# Design review: a minibinder against a DUF2487 domain-containing protein

An arginine on a loop of the target, a DUF2487 domain-containing protein, meets the third helix of this 83-residue minibinder, with a tyrosine and a tryptophan nearby. All structures and binding effects described here are computed predictions, not measurements.

Target sequence: MRWKTEDMEQMIGMEEYVDTLVYPVCVLGTCWDINWVKQQLWLERVCGYVERQLTGRLFLFQPLSVISKKESSVKIACDFIAQNIYGLIDRFPHCLVVTNDSAMSTALMKKQINTYIVSAPPEEKTDSKTFLEKARHESDRLVKHCIALWL

Starting binder sequence: MTEEEKEEVKRLGKQFAEFQMHLSNVDEIKDDKKNDKENYELRIEAIMASAKSILRRNRKHLTEEQVEEVAKLAKEYLEEMLQ

Computed backbone of the complex, before any changes:
Amino acid sequence: MRWKTEDMEQMIGMEEYVDTLVYPVCVLGTCWDINWVKQQLWLERVCGYVERQLTGRLFLFQPLSVISKKESSVKIACDFIAQNIYGLIDRFPHCLVVTNDSAMSTALMKKQINTYIVSAPPEEKTDSKTFLEKARHESDRLVKHCIALWL
Amino acid sequence: MTEEEKEEVKRLGKQFAEFQMHLSNVDEIKDDKKNDKENYELRIEAIMASAKSILRRNRKHLTEEQVEEVAKLAKEYLEEMLQ
């Protein structure tokens, strides 16, 4: 399920089954270049594959981009993310932040929020067969992580 | 297990399978079953784990044996729907 009215309409009457929130969080830093876009597209592609694999239980939330890697910026973003999750925890008893950044993951785990750190994006072009295949492989690892979270 | 309990287990298994089919891209699942068995098996594992986890939370009257049986039936019903 995604943040779209069409998906919410399909869920009517079956809301109790969609109990897992995935919150994509991309920490991009302040030095923008092609890797900026590539990191965000990689995270979105991996989470998109996971959502398709786990349709019927997983709700994929709107992505958040965090522009600065400074400790103070990571802390502010972490507090914001936690506030959003606390507002949703009654609806989604399983919440998982999927991020590219270990400092963000560490900060969130101190707040007892489950995280998953995606691997670095591959060197290939973002629309290449190899890039998409690697995104599927990373998504399989994340699906296994979600299964373990439910146990 | 009483007859009433057996019918509840069957109903829940069918309900889980039907819900998965309702929200899923059936053609994509069938393609994976044929051409990517590893990915298909992971999806089935996820569905069974999901069913057990939800039942343990929302149907606390069910024994662990009944939870396992619902998950098995959900898999069986799903596989029938994909033929």
């Amino acid at each position: 399920m995604r943040w779209k009215t069409e998906d919410m309409e399909q869920m009517i009457g079956m809301e109790e089954y969609v109990d897992t929130l995935v919150y994509p969080v991309c920490v991009l830093g302040t030095c923008w270049d092609i890797n900026w876009v590539k990191q965000q597209l990689w995270l979105e592609r991996v989470c998109g594959y996971v959502e398709r694999q786990l349709t019927g239980r997983l709700f994929l939330f709107q992505p958040l981009s965090v522009i600065s890697k400074k400790e103070s910026s990571v802390k502010i973003a972490c507090d914001f993310i936690a506030q959003n999750i606390y507002g949703l925890i009654d609806r989604f008893p399983h919440c998982l932040v999927v991020t590219n950044d270990s400092a963000m993951s560490t900060a969130l785990m101190k707040k007892q929020i489950n995280t998953y750190i995606v691997s670095a994006p591959p060197e290939e072009k973002t629309d290449s067969k190899t890039f998409l295949e690697k995104a599927r492989h990373e998504s399989d690892r994340l699906v296994k992580h979600c299964i373990a979270l439910w146990l | 297990m009483t007859e009433e309990e057996k019918e509840e287990v069957k109903r829940l298994g069918k309900q889980f399978a039907e819900f998965q089919m309702h929200l899923s891209n059936v053609d994509e699942i069938k393609d994976d079953k044929k051409n990517d068995k590893e990915n298909y098996e992971l999806r089935i594992e996820a569905i069974m784990a999901s069913a057990k986890s939800i039942l343990r939370r929302n149907r606390k009257h069910l024994t662990e044996e009944q939870v396992e049986e619902v998950a098995k039936l959900a898999k069986e019903y799903l596989e029938e729907m994909l033929q």

That arginine is target Arg57 (the binder has an Arg57 of its own), and its aromatic neighbours are target Tyr17 and Trp150. Every replacement is made in the binder, and each mutant is compared with the parent sequence, meaning the best design up to that point.

## The target helices bearing Val143 and Arg52

Serine in place of Leu42 compromises predicted affinity for the target. The leucine, on binder helix 3, rests against target Asp140, Val143 and Lys144. The mutant cannot be placed reliably on the target, so its contacts are unknown, but a small polar side chain probably covers this patch poorly.

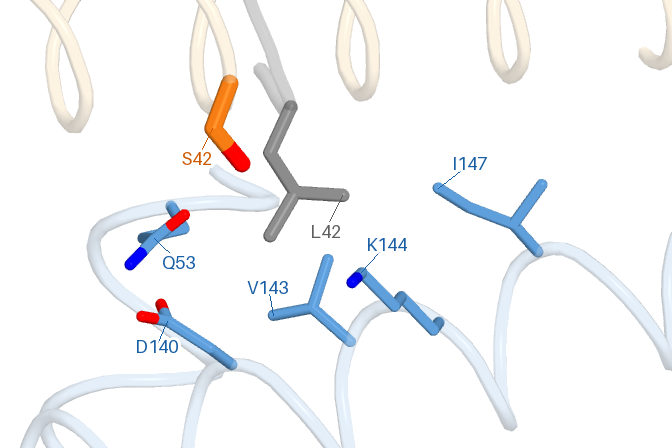
Serine (orange, new) in place of Leu42 (gray, old), with target residues in blue, including Asp140, Val143 and Lys144. Only one of the repeated predictions is pictured each time, with dashes for its possible hydrogen bonds; the text counts only contacts that most of the models share.

With lysine in place of Glu28, computed affinity roughly equals that of the parent sequence. The salt bridge from helix 2 to target Arg52 disappears and the lysine finds no lasting partner, while binder Arg43 gains a hydrogen bond to target Gln53. The bridge seems dispensable or compensated, and the parent keeps Glu28.

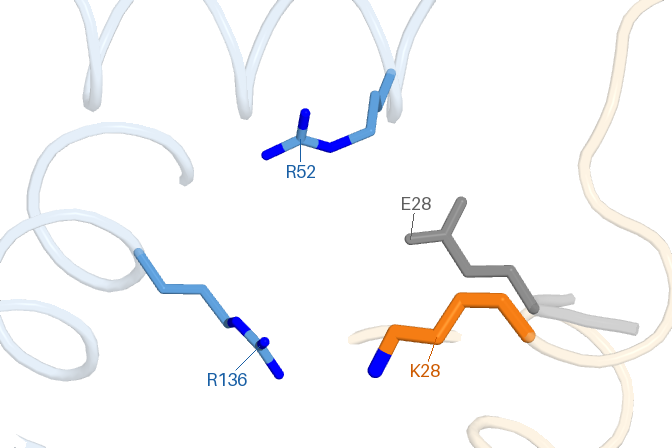
Lysine in place of Glu28, with target Arg52 and Arg136.

## Target Tyr17 and Gln53

For leucine in place of Gln15 together with threonine in place of Arg43, the predicted outcome is essentially no change. Leu15, on helix 1, only grazes target Tyr17, to which the glutamine hydrogen-bonds. Thr43 stays against target Gln53 and bonds to it, giving up the arginine's bond to the backbone of target Arg52. Gains and losses may cancel, and neither replacement is kept.

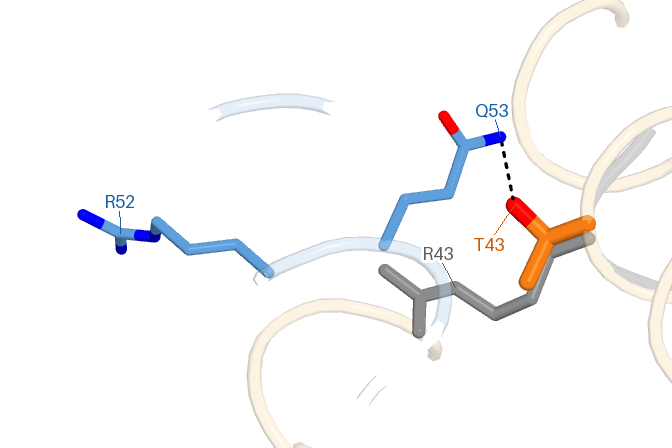
Threonine in place of Arg43, with target Arg52 and Gln53.

Alanine in place of Phe19, combined with glutamine in place of Asn39, is predicted to make the binder bind far better. Ala19 retains the phenylalanine's contact with target Tyr17 but not those with Met14 and Gly56. Gln39 still bonds to target Gln53, adds a backbone hydrogen bond there, and reaches target Asp140 and Arg136. Binder Gln20 and His22 gain hydrogen bonds to target Gly56 and Gln10, respectively.

Removing the ring may let helix 1 settle, and the longer amide may bridge the target helices, but their contributions cannot be separated. Both replacements enter the parent sequence.

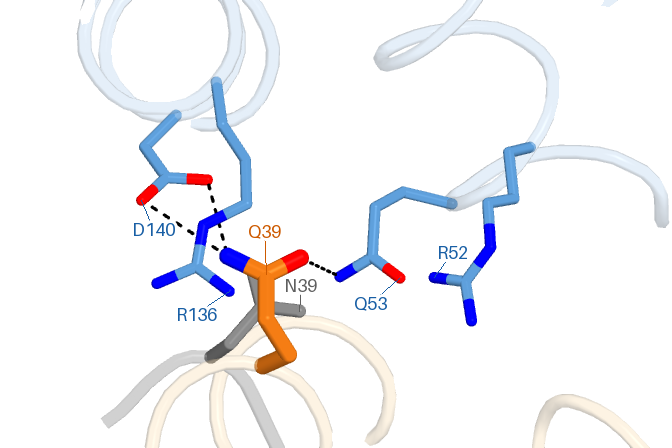
Glutamine in place of Asn39, with target Arg52, Gln53, Arg136 and Asp140.

## Helix 3 against target Ile147 and Trp150

With this parent as the baseline, aspartate in place of Glu45 plus leucine in place of Ala46 lowers predicted affinity. Both original residues lie against target Ile147. The shorter aspartate loses that contact, while the leucine keeps it and adds target Val143. Binder Gln20 and Gln39 lose hydrogen bonds, suggesting a shifted fit, though either replacement could be responsible.

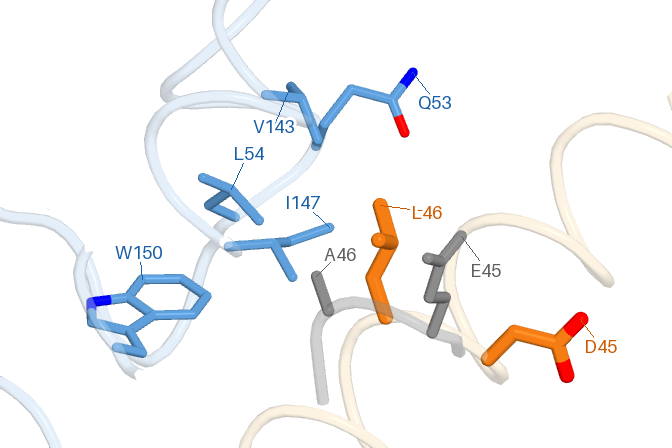
Leucine in place of Ala46 and aspartate in place of Glu45, with target Gln53, Val143 and Ile147.

Introducing threonine in place of Ser50 sharply lowers modelled affinity. The serine hydrogen-bonds to target Arg57 and nestles against both it and target Trp150. Threonine preserves the Arg57 contacts but loses the tryptophan, and the salt bridge from binder Arg59 to target Glu16 also goes. A branch so near the backbone probably disturbs the seating of the helix.

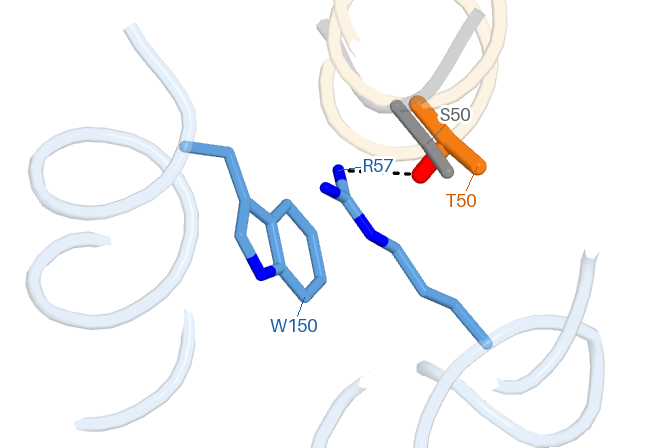
Threonine in place of Ser50, with target Arg57 and Trp150.

## Helix 1 and the target's methionines

Valine in place of Leu23, paired with lysine in place of Gln39, weakens predicted binding. The leucine touches target Met1, Gln10, Met11, Met14, Val18 and Gly56, whereas valine reaches only Thr55 and Gly56. Lys39 keeps a hydrogen bond to target Gln53 and forms a salt bridge with Asp140. Lost hydrophobic packing is a plausible cause, although the lysine may contribute.

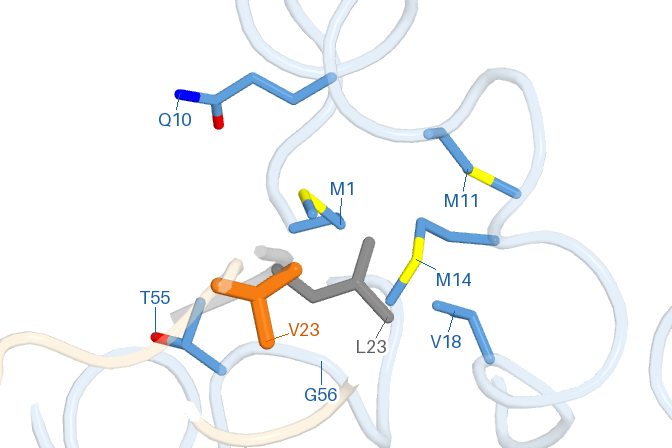
Valine in place of Leu23, with target Met1, Met11, Met14, Val18, Thr55 and Gly56.

## The middle of helix 3

With phenylalanine in place of Ser53, expected affinity trails that of the parent sequence. The serine hydrogen-bonds to target Arg57 and the backbone of target Trp150. The ring lies against target Asp19, His94 and Trp150 but cannot make those bonds, and the salt bridges from helix 2 to target Arg52 are lost. The added packing apparently fails to repay these polar losses.

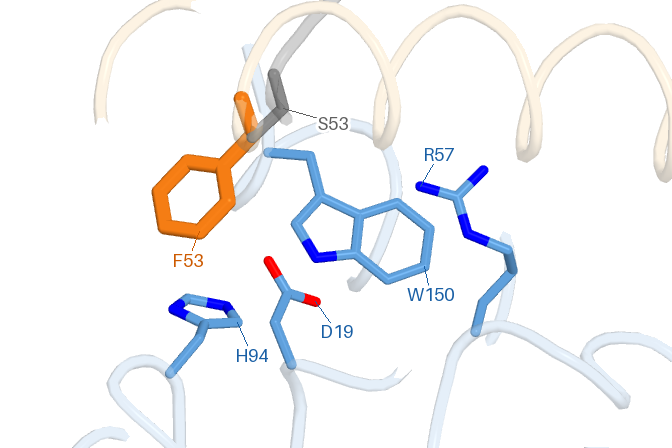
Phenylalanine in place of Ser53, with target Asp19, Arg57, His94 and Trp150.

The computed outcome of methionine in place of Ser50 is a loss of affinity. Methionine still touches target Arg57 and Trp150 but has no hydroxyl to bond with the arginine. Taken with the threonine mutant, this suggests that the site rewards both the hydrogen bond and the fit against the tryptophan, which serine supplies together.

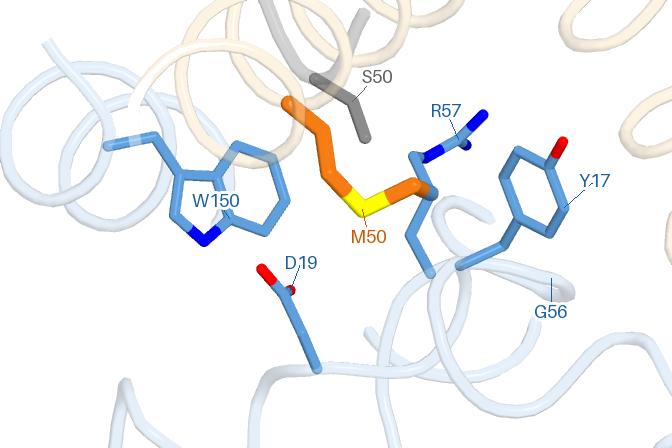
Methionine in place of Ser50, with target Tyr17, Asp19, Arg57 and Trp150.

Glutamine in place of Ala46 is predicted to make the binder bind far worse. Alanine touches only target Ile147, while glutamine also contacts target Leu54 and hydrogen-bonds to Gln53. On helix 1, however, Gln20 loses its bond to target Gly56, and Leu23 leaves target Met11 and Gly56. The larger side chain may act as a wedge, gaining local contacts at the expense of distant ones.

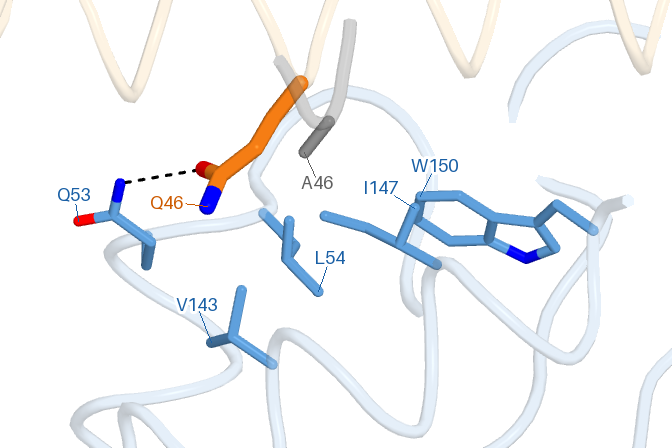
Glutamine in place of Ala46, with target Gln53, Leu54 and Ile147.

## The flanks at target Arg52, Gln10 and Lys144

Relative to the parent sequence, glutamine in place of Asp32 raises predicted affinity. This helix 2 position trades a salt bridge with target Arg52 for a hydrogen bond to target Gln53, and binder Arg43 no longer sits near the like charge of Arg52. The new bond and reduced repulsion may outweigh the lost ion pair. Gln32 is carried forward.

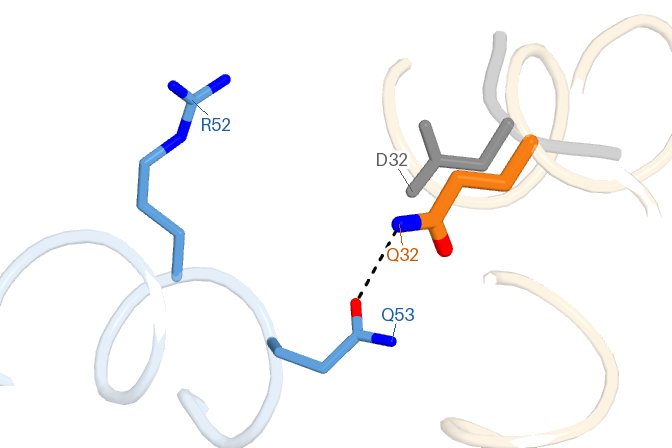
Glutamine in place of Asp32, with target Arg52 and Gln53.

Introducing leucine in place of His22 keeps modelled affinity about level. Leucine holds the contact with target Met14 but drops the histidine's hydrogen bonds and packing with target Gln10. Those interactions seem to add little net stability, perhaps because water satisfies the same polar groups. The parent retains His22.

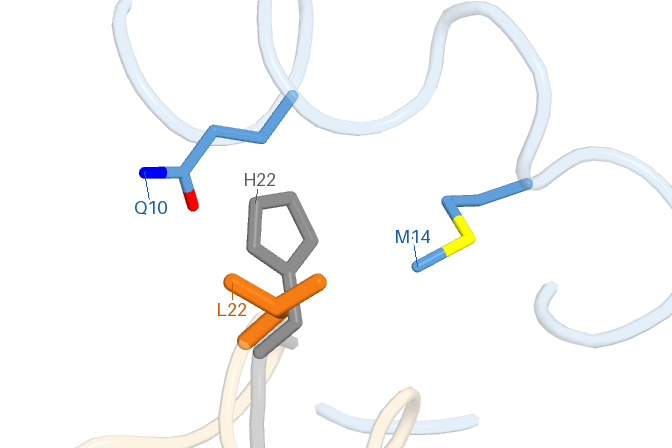
Leucine in place of His22, with target Gln10 and Met14.

Tyrosine in place of Leu42 severely compromises predicted affinity. Of the leucine's target partners, Asp140, Val143 and Lys144, only the lysine remains, and binder Gln32 loses its bond to target Gln53. Since serine also fares worse here, the patch appears to suit a medium-sized aliphatic side chain.

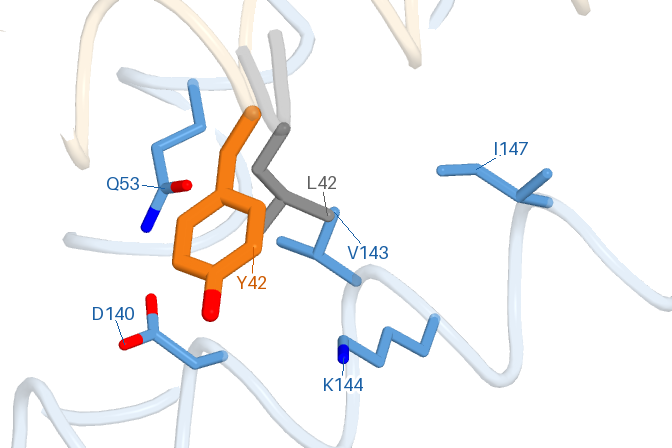
Tyrosine in place of Leu42, with target Asp140, Val143 and Lys144.

## From target Arg57 to Ile147

With aspartate in place of Ala51, computed affinity far exceeds that of the parent sequence. The alanine, on helix 3, has no persistent target contact, whereas the aspartate forms a salt bridge with target Arg57. Binder Gln20 switches from target Gly56 to hydrogen bonds with that arginine and the Thr55 backbone, and binder Gln15 bonds to target Tyr17. Pairing the arginine's positive charge probably organizes this polar network. Asp51 joins the parent sequence.

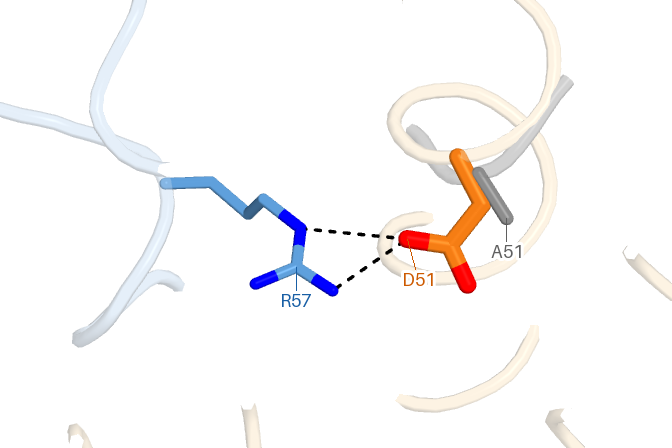
Aspartate in place of Ala51, with target Arg57.

For tryptophan in place of Ala46 with phenylalanine in place of Ala49, the predicted outcome is a large loss. Trp46 spreads beyond target Ile147 to Gln53, Leu54, Arg57 and Trp150. Phe49 keeps target Ile147 but exchanges Trp150 for Leu151. Binder Gln39 loses its bond to target Asp140 and its backbone bond to Gln53, so one or both rings may push helix 3 out of position.

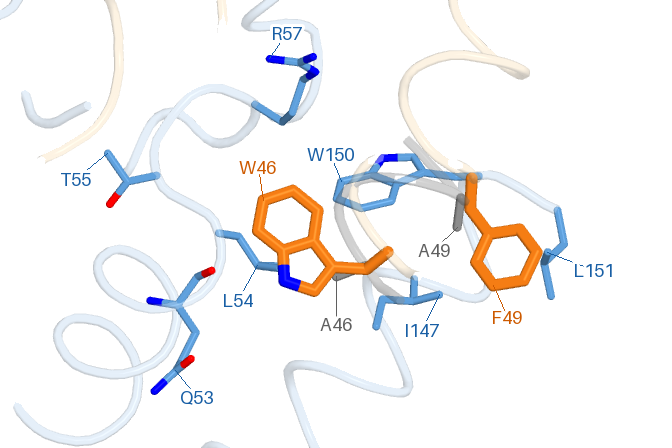
Tryptophan in place of Ala46 and phenylalanine in place of Ala49, with target Gln53, Leu54, Ile147, Trp150 and Leu151.

Lysine in place of Gln20, along with tyrosine in place of Ala46, is expected to make the binder bind worse. Lys20 keeps the bond to the target Thr55 backbone but not the one to target Arg57, whose charge it shares. Tyr46 adds contacts with target Gln53, Val143 and Asp140, while binder Leu42 loses its entire patch. Displacement of that leucine and charge repulsion are both possible causes.

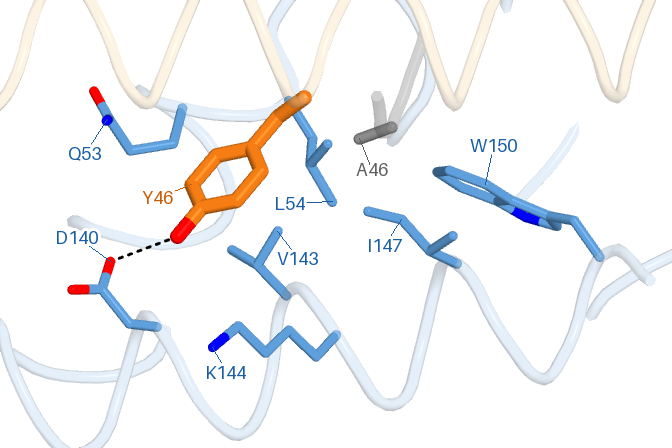
Tyrosine in place of Ala46, with target Gln53, Asp140, Val143, Lys144 and Ile147.

## Target Asp140 and the Thr55 loop

Against the same parent, arginine in place of Gln39 keeps predicted affinity near baseline. The backbone bond to target Gln53 survives, while the amide's hydrogen bonds give way to a salt bridge with target Asp140. The arginine also lies beside target Arg136, where repulsion may offset any benefit. Gln39 stays.

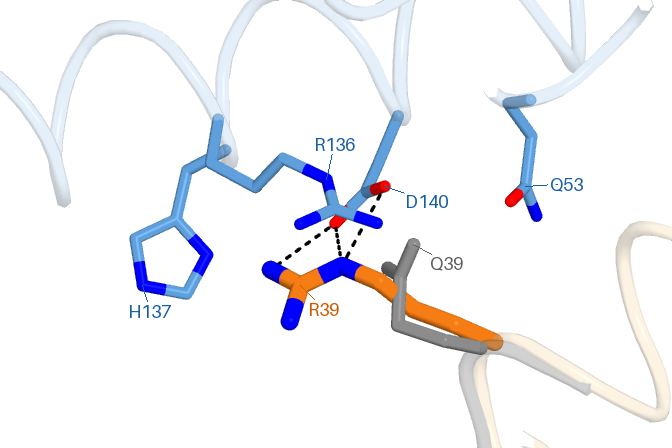
Arginine in place of Gln39, with target Gln53, Arg136 and Asp140.

Introducing glutamate in place of Gln20 leaves computed affinity about the same. A salt bridge with target Arg57 replaces hydrogen bonds to that residue and the target Thr55 backbone. Binder Asp51 already pairs with the arginine, so another acid may have little to add. The parent is unchanged.

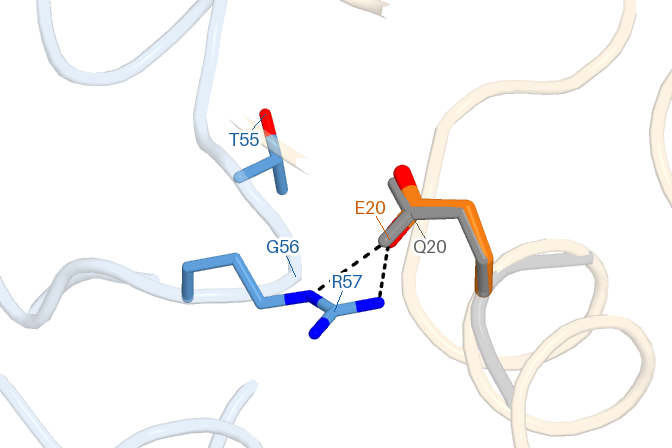
Glutamate in place of Gln20, with target Thr55, Gly56 and Arg57.

## The whole interface

The best design carries alanine in place of Phe19, glutamine in place of both Asp32 and Asn39, and aspartate in place of Ala51. It is predicted to bind far better than the starting binder, and its interface is modelled with confidence.

Final binder sequence: MTEEEKEEVKRLGKQFAEAQMHLSNVDEIKDQKKNDKEQYELRIEAIMASDKSILRRNRKHLTEEQVEEVAKLAKEYLEEMLQ

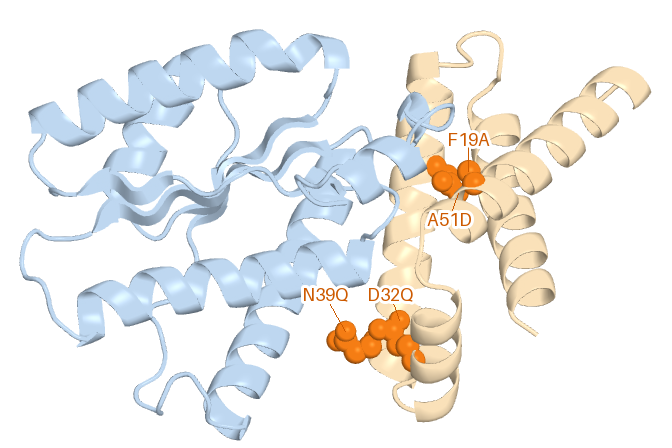
The final complex, with the target pale blue, the binder pale orange and side chains that differ from the start as orange spheres.

The predictions favor a binder whose helix 3 meets target Arg57 with an acid at position 51 and a serine at 50, keeps another serine at 53 beside target Trp150, and lays Leu42 against target Val143. They also favor alanine at 46, facing target Ile147. Every mutant with a larger residue there fares worse, though only glutamine is tested alone.

Around this core, the predictions favor glutamine at binder position 32 for bonding to target Gln53. Binder Ala19 and Gln39 are supported as a pair, and the case for Leu23 among the target's methionines also rests on a double mutant. Binder positions 20, 22, 28 and 39 tolerate the single replacements tried, without gain.

In the binder, the models argue against bulk at 46, threonine or methionine at 50, phenylalanine at 53, and serine or tyrosine at 42. Larger side chains on helix 3 often touch more of this target while costing contacts elsewhere, so a replacement is best judged across the whole interface.